# Design review: a minibinder against CheD

The target is the probable chemoreceptor glutamine deamidase CheD from a Bacillota bacterium.

Target sequence: MILEDRNITTIYSGEYYISDDPHVVIYTLLGSCIAVCLYDELNCIGGMNHFMLPQAVEGQHLKEGCYGLQSLELMIKDLLNQGARYQNLKAKIFGGGKMVGFSSQKNDISLANIRFALKYLESKQIPIIAKELGGTLGRKIYYVLADHSVYVQRLNREVNFSDGSRPVK

Starting binder sequence: ETLFARFNSDGTIPIFVDEDDEDYWTVYAGPPRDEPATTQFEGPPTFESAEAIAEAYRRHGADPEAALRAALRRLRRRR

This is the structural model for those sequences.
């Protein structure tokens, strides 16, 4: 059922959000970054993250949630603490586009992010129910907690995705 | 605006504004209950339209025309 009063919660790069409220829609904007939606449909709880790199490299001190390894570890732990069961977790994953205006090194990072996400979820035995990865377009992602469906809009023109960071005043 | 929706057997629902697909939606909703179908829908190319299309299909999978009519009534009331 579509709910009348939806609460759209935006996350930016390095963030994740978890909810059991069927009125919640988690939104993010992706370029080369990855969003992983993890959910337990039996216990009616889910979350979405947004990470920039597979893991920390020497000399980089980004926020922990910017790294896929740390972001997924934190989100899974938090889901379990809030009543999810590990055996019920399923995933839907999106992003990893090769963005116009990014260096070839930056687009290599998008491929590394895709490979990391697939390998991580496989190694954790979390089934990937749906994926839309790669390509050359940005994406708006709407994860609907009510039924765990994910709505993806591909953008047909360049937008400024500079890392999907939270705006600064 | 005329939106075209394809209800795939794998549970995806691509939604198009134009066959050239420069600005479109895909819904990852899970397995459908009925055979694949294609139809069109009058509404703006927004998240709310995509959501109405997806719910209409779930509720009325055996009668997609009735489902789309119900979805249109809901969008018109949401102003």
């Amino acid at each position: 059922m579509i709910l009348e009063d939806r609460n759209i919660t935006t996350i930016y790069s390095g963030e994740y959000y978890i909810s059991d409220d069927p009125h919640v829609v988690i939104y993010t904007l992706l370029g080369s970054c990855i969003a992983v939606c993890l959910y337990d449909e039996l216990n009616c709880i889910g979350g979405m993250n947004h990470f920039m790199l597979p893991q920390a490299v020497e000399g980089q001190h980004l926020k922990e949630g910017c790294y896929g390894l740390q972001s997924l570890e934190l989100m899974i732990k938090d889901l379990l603490n809030q009543g999810a069961r590990y055996q019920n977790l399923k995933a839907k994953i999106f992003g990893g586009g090769k963005m116009v205006g990014f260096s070839s090194q930056k687009n290599d990072i998008s491929l590394a992010n895709i490979r990391f996400a697939l390998k991580y979820l496989e190694s954790k035995q979390i089934p990937i129910i749906a994926k839309e990865l790669g390509g050359t377009l940005g994406r708006k992602i709407y994860y609907v907690l009510a039924d765990h469906s994910v709505y993806v809009q591909r953008l047909n023109r360049e937008v400024n995705f500079s890392d999907g960071s939270r705006p600064v005043k | 605006e005329t939106l075209f929706a394809r209800f795939n057997s794998d549970g995806t629902i691509p939604i198009f504004v134009d066959e050239d697909d420069e600005d479109y939606w895909t819904v990852y909703a899970g397995p459908p209950r009925d055979e694949p179908a294609t139809t069109q829908f009058e509404g703006p190319p927004t998240f709310e339209s995509a959501e109405a299309i997806a719910e209409a299909y779930r509720r009325h999978g055996a009668d997609p025309e009735a489902a789309l009519r119900a979805a249109l009534r809901r969008l018109r009331r949401r102003r």

All structures and effects described here are computed predictions, and none has been checked by experiment.

## V27F/A50M

Binder Val27, on strand 3, and Ala50, on helix 1, both rest against target Tyr151, and this mutant enlarges both. Predicted binding moves sharply downward from the starting design, which serves as the baseline. No reliable bound arrangement emerges. Crowding around Tyr151 is plausible, though neither mutation can be blamed individually.

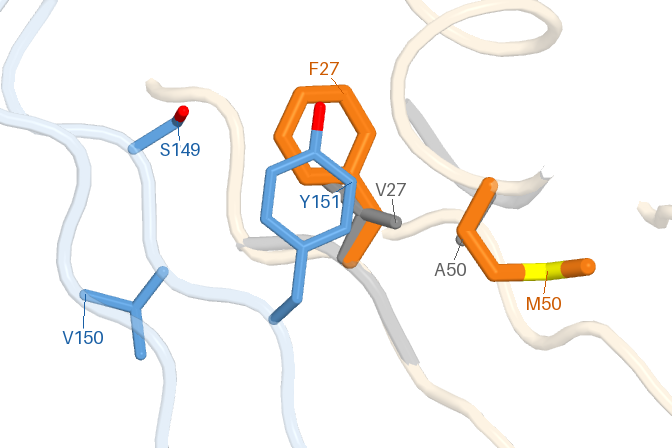
V27F/A50M near target Ser149, Val150 and Tyr151, with old side chains gray, new ones orange and target residues blue. Throughout, dashed lines are the polar contacts of just the one model drawn; some don't hold up in repeat predictions, and the text doesn't count them.

## A54Q

Binder Ala54, on helix 1, also touches target Tyr151. For the A54Q variant, predicted affinity declines steeply. The binder cannot be placed with confidence, which suggests that a space suited to a methyl group cannot take a longer, polar side chain.

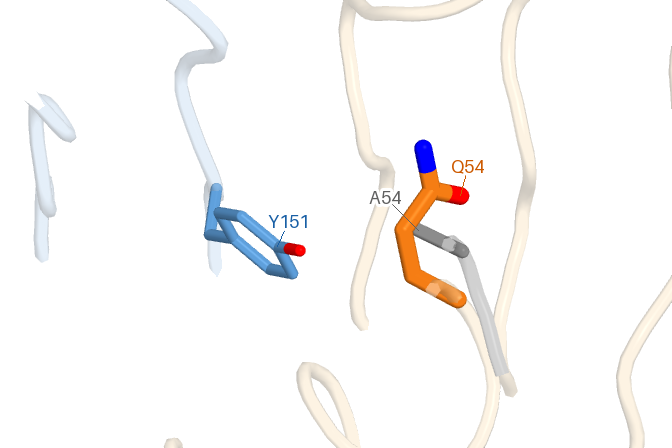
A54Q beside target Tyr151.

## W25F

Binder Trp25, on strand 3, lies against target Tyr142, Tyr151, Val152 and Gln153. The binder with W25F should bind about as avidly as the baseline, which keeps Trp25. Phenylalanine reaches the same residues, so a smaller aromatic ring appears sufficient.

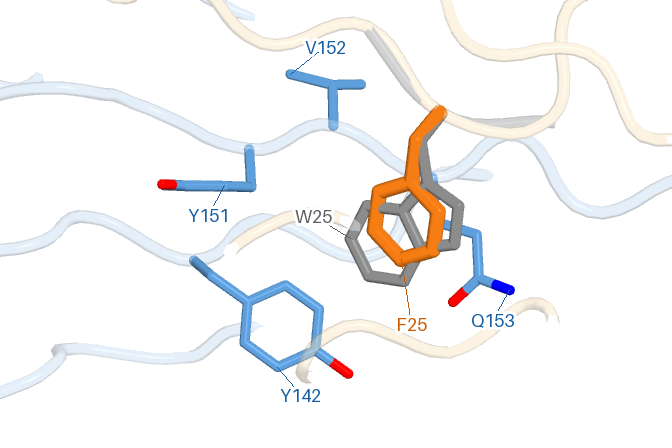
W25F among target Tyr142, Tyr151, Val152 and Gln153.

## E48M/R58M

On binder helix 1, Glu48 has no lasting target contact, while Arg58 forms a salt bridge with target Asp147. With methionine at both positions, predicted binding falls far below the baseline. The modelled complex is uncertain. Losing the charge pair is a likely contributor, but R58M is not tested alone.

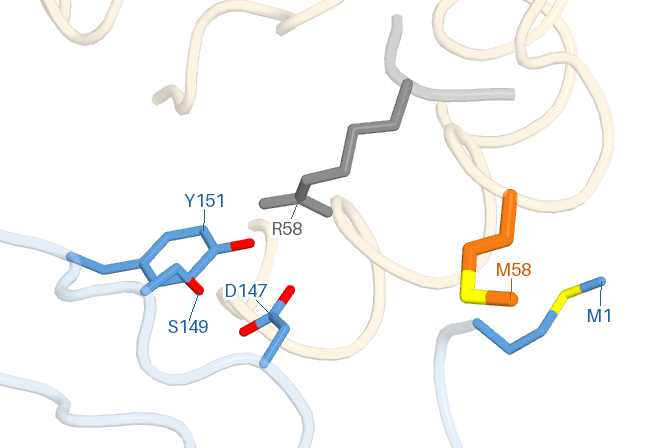
R58M overlaid on the baseline pose, near target Asp147, Ser149 and Tyr151.

## D23T/E48F

Binder Asp23, in a loop, grazes target Arg154, and binder Glu48 has no regular partner. For the D23T/E48F variant, computed affinity drops heavily. There is no dependable pose, and the sparse original contacts do not explain the loss.

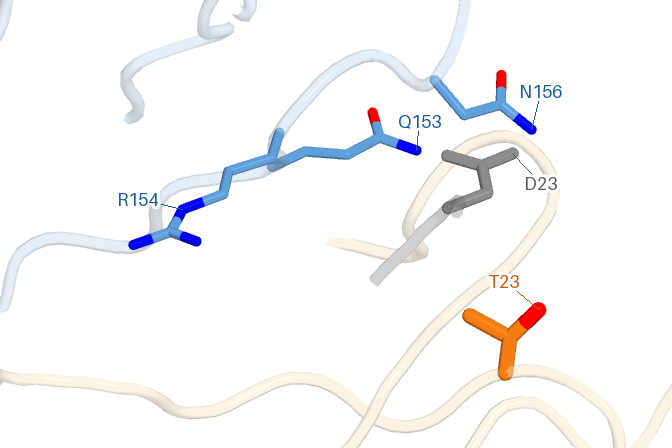
D23T overlaid on the baseline pose, near target Gln153, Arg154 and Asn156.

## W25I

This mutation replaces binder Trp25, which meets target Tyr142 and Tyr151, with a branched aliphatic residue. The mutant should bind far less avidly than the baseline. It has no convincing placement, perhaps because isoleucine offers the tyrosines no flat ring.

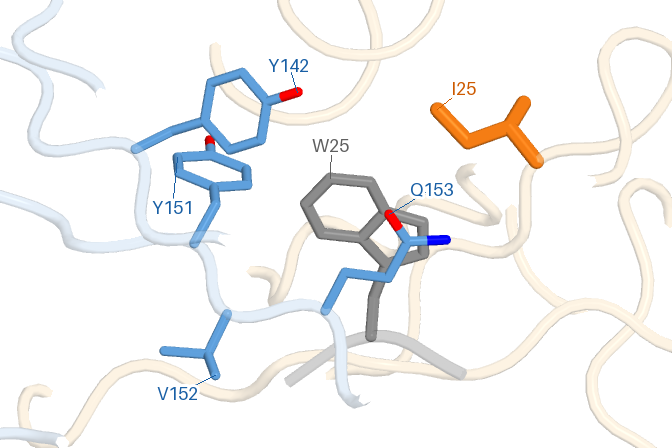
W25I overlaid on the baseline pose, with target Tyr142, Tyr151, Val152 and Gln153.

## W25L

Leucine now takes the place of binder Trp25 at the same target tyrosines. The predicted direction for binding is steeply downward, and the bound arrangement is unresolved. Leucine branches farther from the backbone than isoleucine yet also fares poorly, while phenylalanine is tolerated, so aromatic shape probably matters more than hydrophobicity alone.

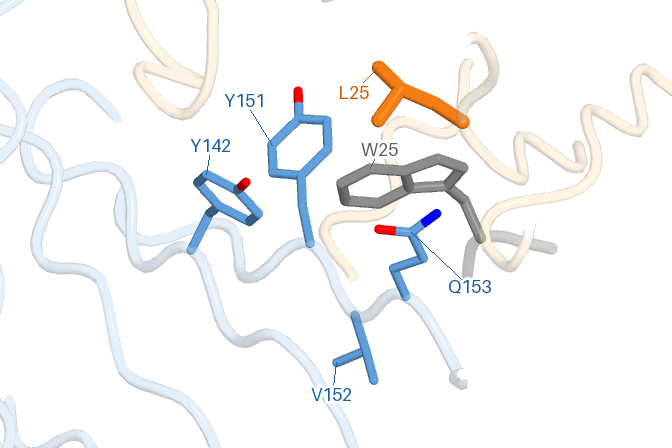
W25L overlaid on the baseline pose, with target Tyr142, Tyr151, Val152 and Gln153.

## E51R

Binder Glu51, on helix 1, touches target Ile2 and Tyr151 and forms a salt bridge with target Arg6. For the charge-reversed E51R variant, predicted affinity improves, and it becomes the baseline. Arg51 gives up the Ile2 and Arg6 contacts and lies against target Val144 and Tyr151. Its long aliphatic stem may cover this hydrophobic patch well enough to outweigh the lost bridge.

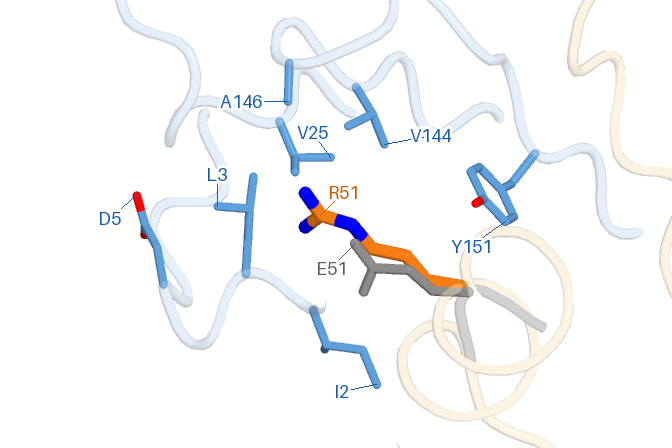
E51R with target residues including Ile2, Val25, Val144 and Tyr151.

## T26I/R51E

Binder Thr26, on strand 3, shares a backbone hydrogen bond with target Val152, while binder Arg51 covers target Val144 and Tyr151. The binder with T26I/R51E should bind less avidly than the baseline. Ile26 keeps the backbone bond, and Glu51 regains target Arg6 but loses Val144. Undoing E51R could account for the decline, although T26I may contribute.

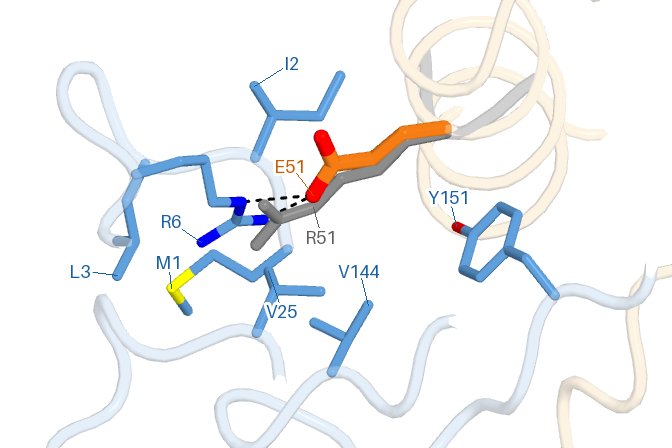
R51E with target residues including Ile2, Arg6, Val144 and Tyr151.

## Y28S

Binder Tyr28, on strand 3, nestles against target Phe94, Ala130, Glu132 and Val152. It hydrogen-bonds to Glu132, and its backbone bonds to target Lys92 and Val150. Y28S sends predicted binding sharply downward. Serine only brushes Lys92, Ala130 and Val150, suggesting that the ring both fills this site and holds the strand in place.

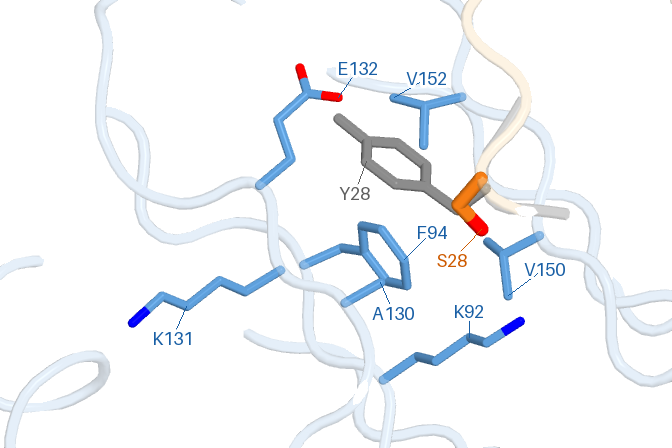
Y28S with target residues including Lys92, Phe94, Ala130, Glu132 and Val150.

## R78Y

Binder Arg78, in the C-terminal loop, makes a salt bridge with target Glu4. For the R78Y variant, predicted affinity holds roughly steady, and the baseline is unchanged. Tyr78 finds no persistent partner, so this peripheral charge pair seems to add little.

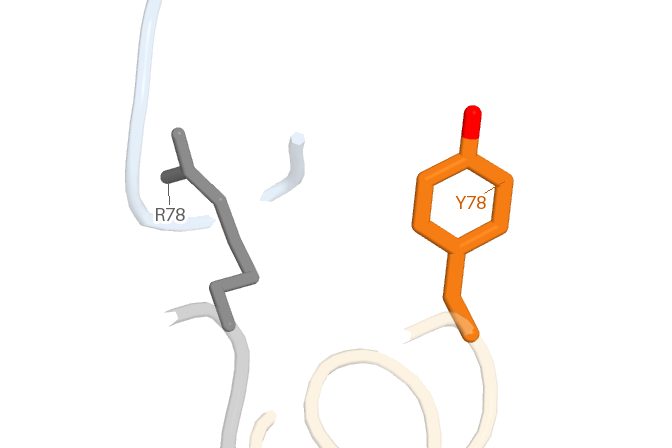
R78Y with the baseline binder overlaid on the mutant's pose and no target residue near enough to draw.

## Y28L

Leucine replaces binder Tyr28, whose ring sits among target Phe94, Ala130, Glu132 and Val152. This mutant is expected to bind much less avidly than the baseline. Leu28 retains Phe94, Ala130 and the backbone bond to target Val150, but loses target Lys92, Glu132 and Val152. The site apparently needs tyrosine's reach, its hydroxyl or both.

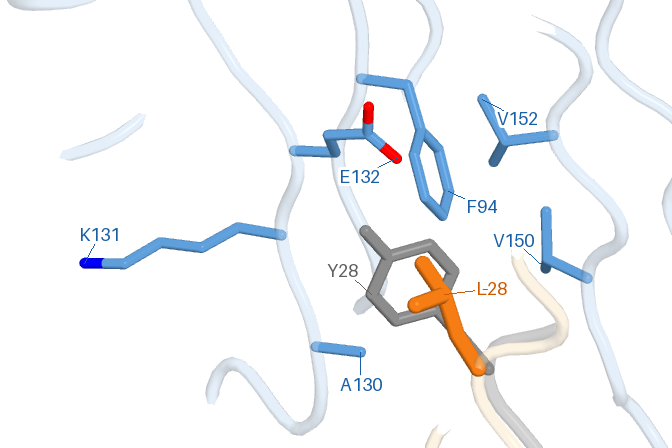
Y28L with target residues including Phe94, Ala130, Glu132 and Val152.

## F4T/F47Y

Binder Phe4, on strand 1, makes no sustained target contact, while Phe47, on helix 1, meets target Val25, Tyr142, Val144 and Tyr151. Predicted binding moves upward, and both mutations join E51R in the baseline. Tyr47 keeps only the target tyrosines, and Thr4 stays off the interface, so the contacts do not explain the gain. A more polar ring or an effect on the binder's own fold might help, but the mutations are not separated.

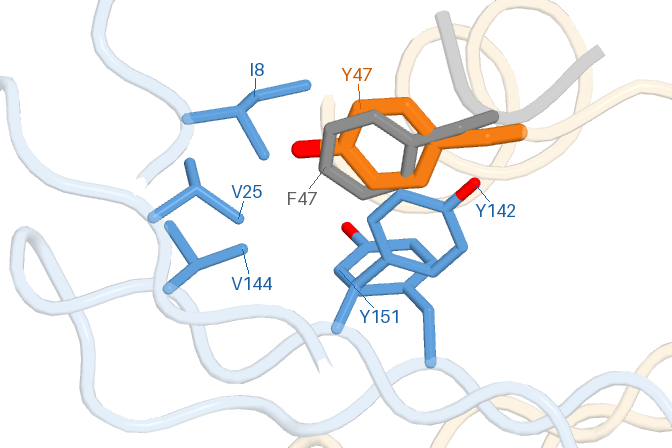
F47Y near target Ile8, Val25, Tyr142, Val144 and Tyr151.

## V27T/E55Q

Binder Val27 leans on target Tyr151, while Glu55, on binder helix 1, has no stable contact in this baseline. For the V27T/E55Q variant, predicted affinity declines greatly. Thr27 still meets Tyr151 and Gln55 skims it, but binder Ala50 loses contact with it. A hydroxyl may disturb this hydrophobic cluster, though removing the charge at position 55 could also matter.

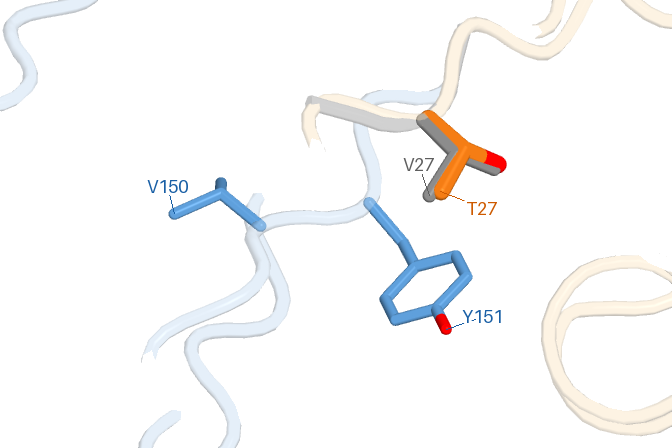
V27T beside target Val150 and Tyr151.

## Y28W/R51G

This mutant enlarges binder Tyr28, next to target Phe94 and Glu132, and strips the side chain from binder Arg51, next to target Val144 and Tyr151. It should bind far less avidly than the baseline. No trustworthy pose results. Tryptophan may fit poorly, and glycine may cost both packing and helix stability, so either could be responsible.

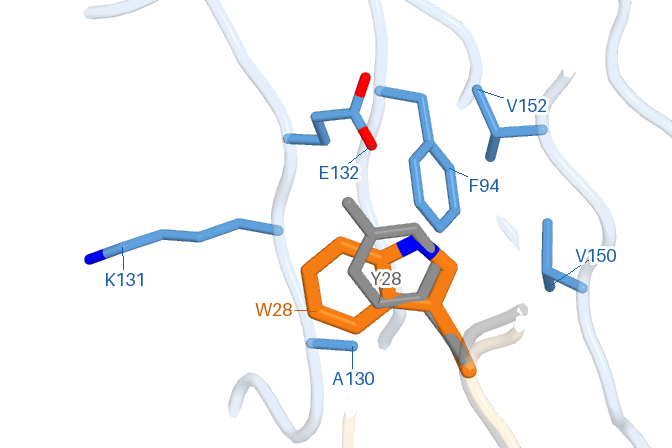
Y28W with target residues including Phe94, Ala130, Glu132 and Val152.

## E22Q/Y24L

In the binder loop before strand 3, Glu22 lightly contacts target Arg154, while Tyr24 rests on it and shares a backbone hydrogen bond with it. Predicted binding shows no clear movement, and the baseline stands. Of these contacts only the backbone bond survives, suggesting that the others are dispensable.

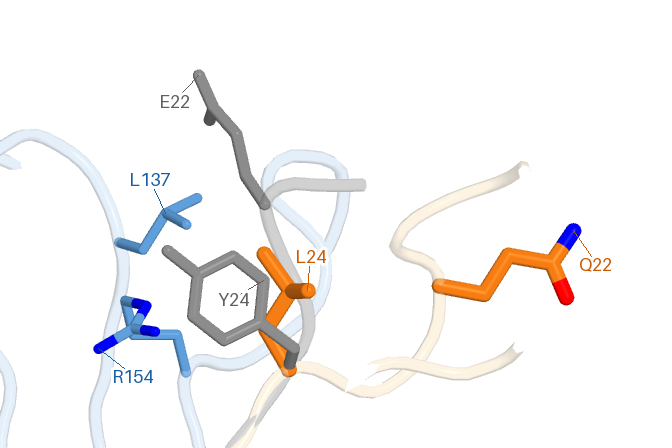
E22Q/Y24L near target Leu137 and Arg154.

## D23Q/T26M

In this baseline, binder Asp23 hydrogen-bonds to target Asn156, and binder Thr26 pairs with the backbone of target Val152. For the D23Q/T26M variant, predicted affinity declines. Met26 preserves the pairing, while Gln23 loses Asn156 and only just reaches target Gln153. The missing bond may matter, as may the loss of strand-favoring threonine.

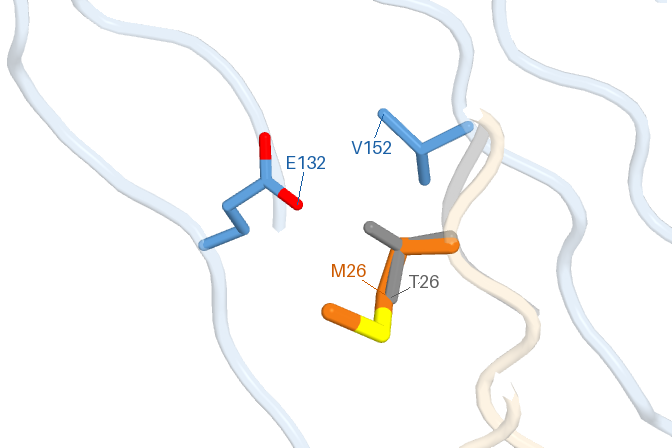
T26M near target Glu132 and Val152.

## F4T/F47Y/E51R

The best design overall carries F4T/F47Y/E51R. It is predicted to bind far better than the starting design, and its interface is modelled with confidence.

Final binder sequence: ETLTARFNSDGTIPIFVDEDDEDYWTVYAGPPRDEPATTQFEGPPTYESARAIAEAYRRHGADPEAALRAALRRLRRRR

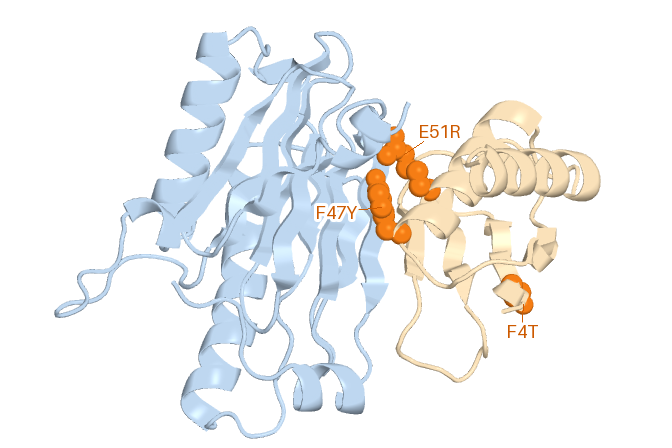
The final complex, with the target pale blue, the binder pale orange and the side chains changed by F4T/F47Y/E51R as orange spheres.

The predictions favor a binder strand that pairs with the target's, joining the backbones of binder positions 24, 26 and 28 to target Arg154, Val152 and Val150. They favor an aromatic ring at binder position 25, either tryptophan or phenylalanine, and tyrosine at 28 to reach target Phe94 and Glu132.

Around target Tyr151, the preferred binder residues are valine at 27, alanine at 50 and 54, and arginine over glutamate at 51. Tyrosine at 47 is favored together with threonine at 4. Binder Arg58 and Asp23 look worth keeping for their bonds to target Asp147 and Asn156, although that evidence comes from double mutants. The binder side chains at 22, 24 and 78 appear more forgiving.

The predictions argue against aliphatic replacements at binder positions 25 and 28, serine at 28 and glutamine at 54. With less certainty, they also disfavor added bulk at 27 and 50, or added polarity at 27, where the binder closes around target Tyr151.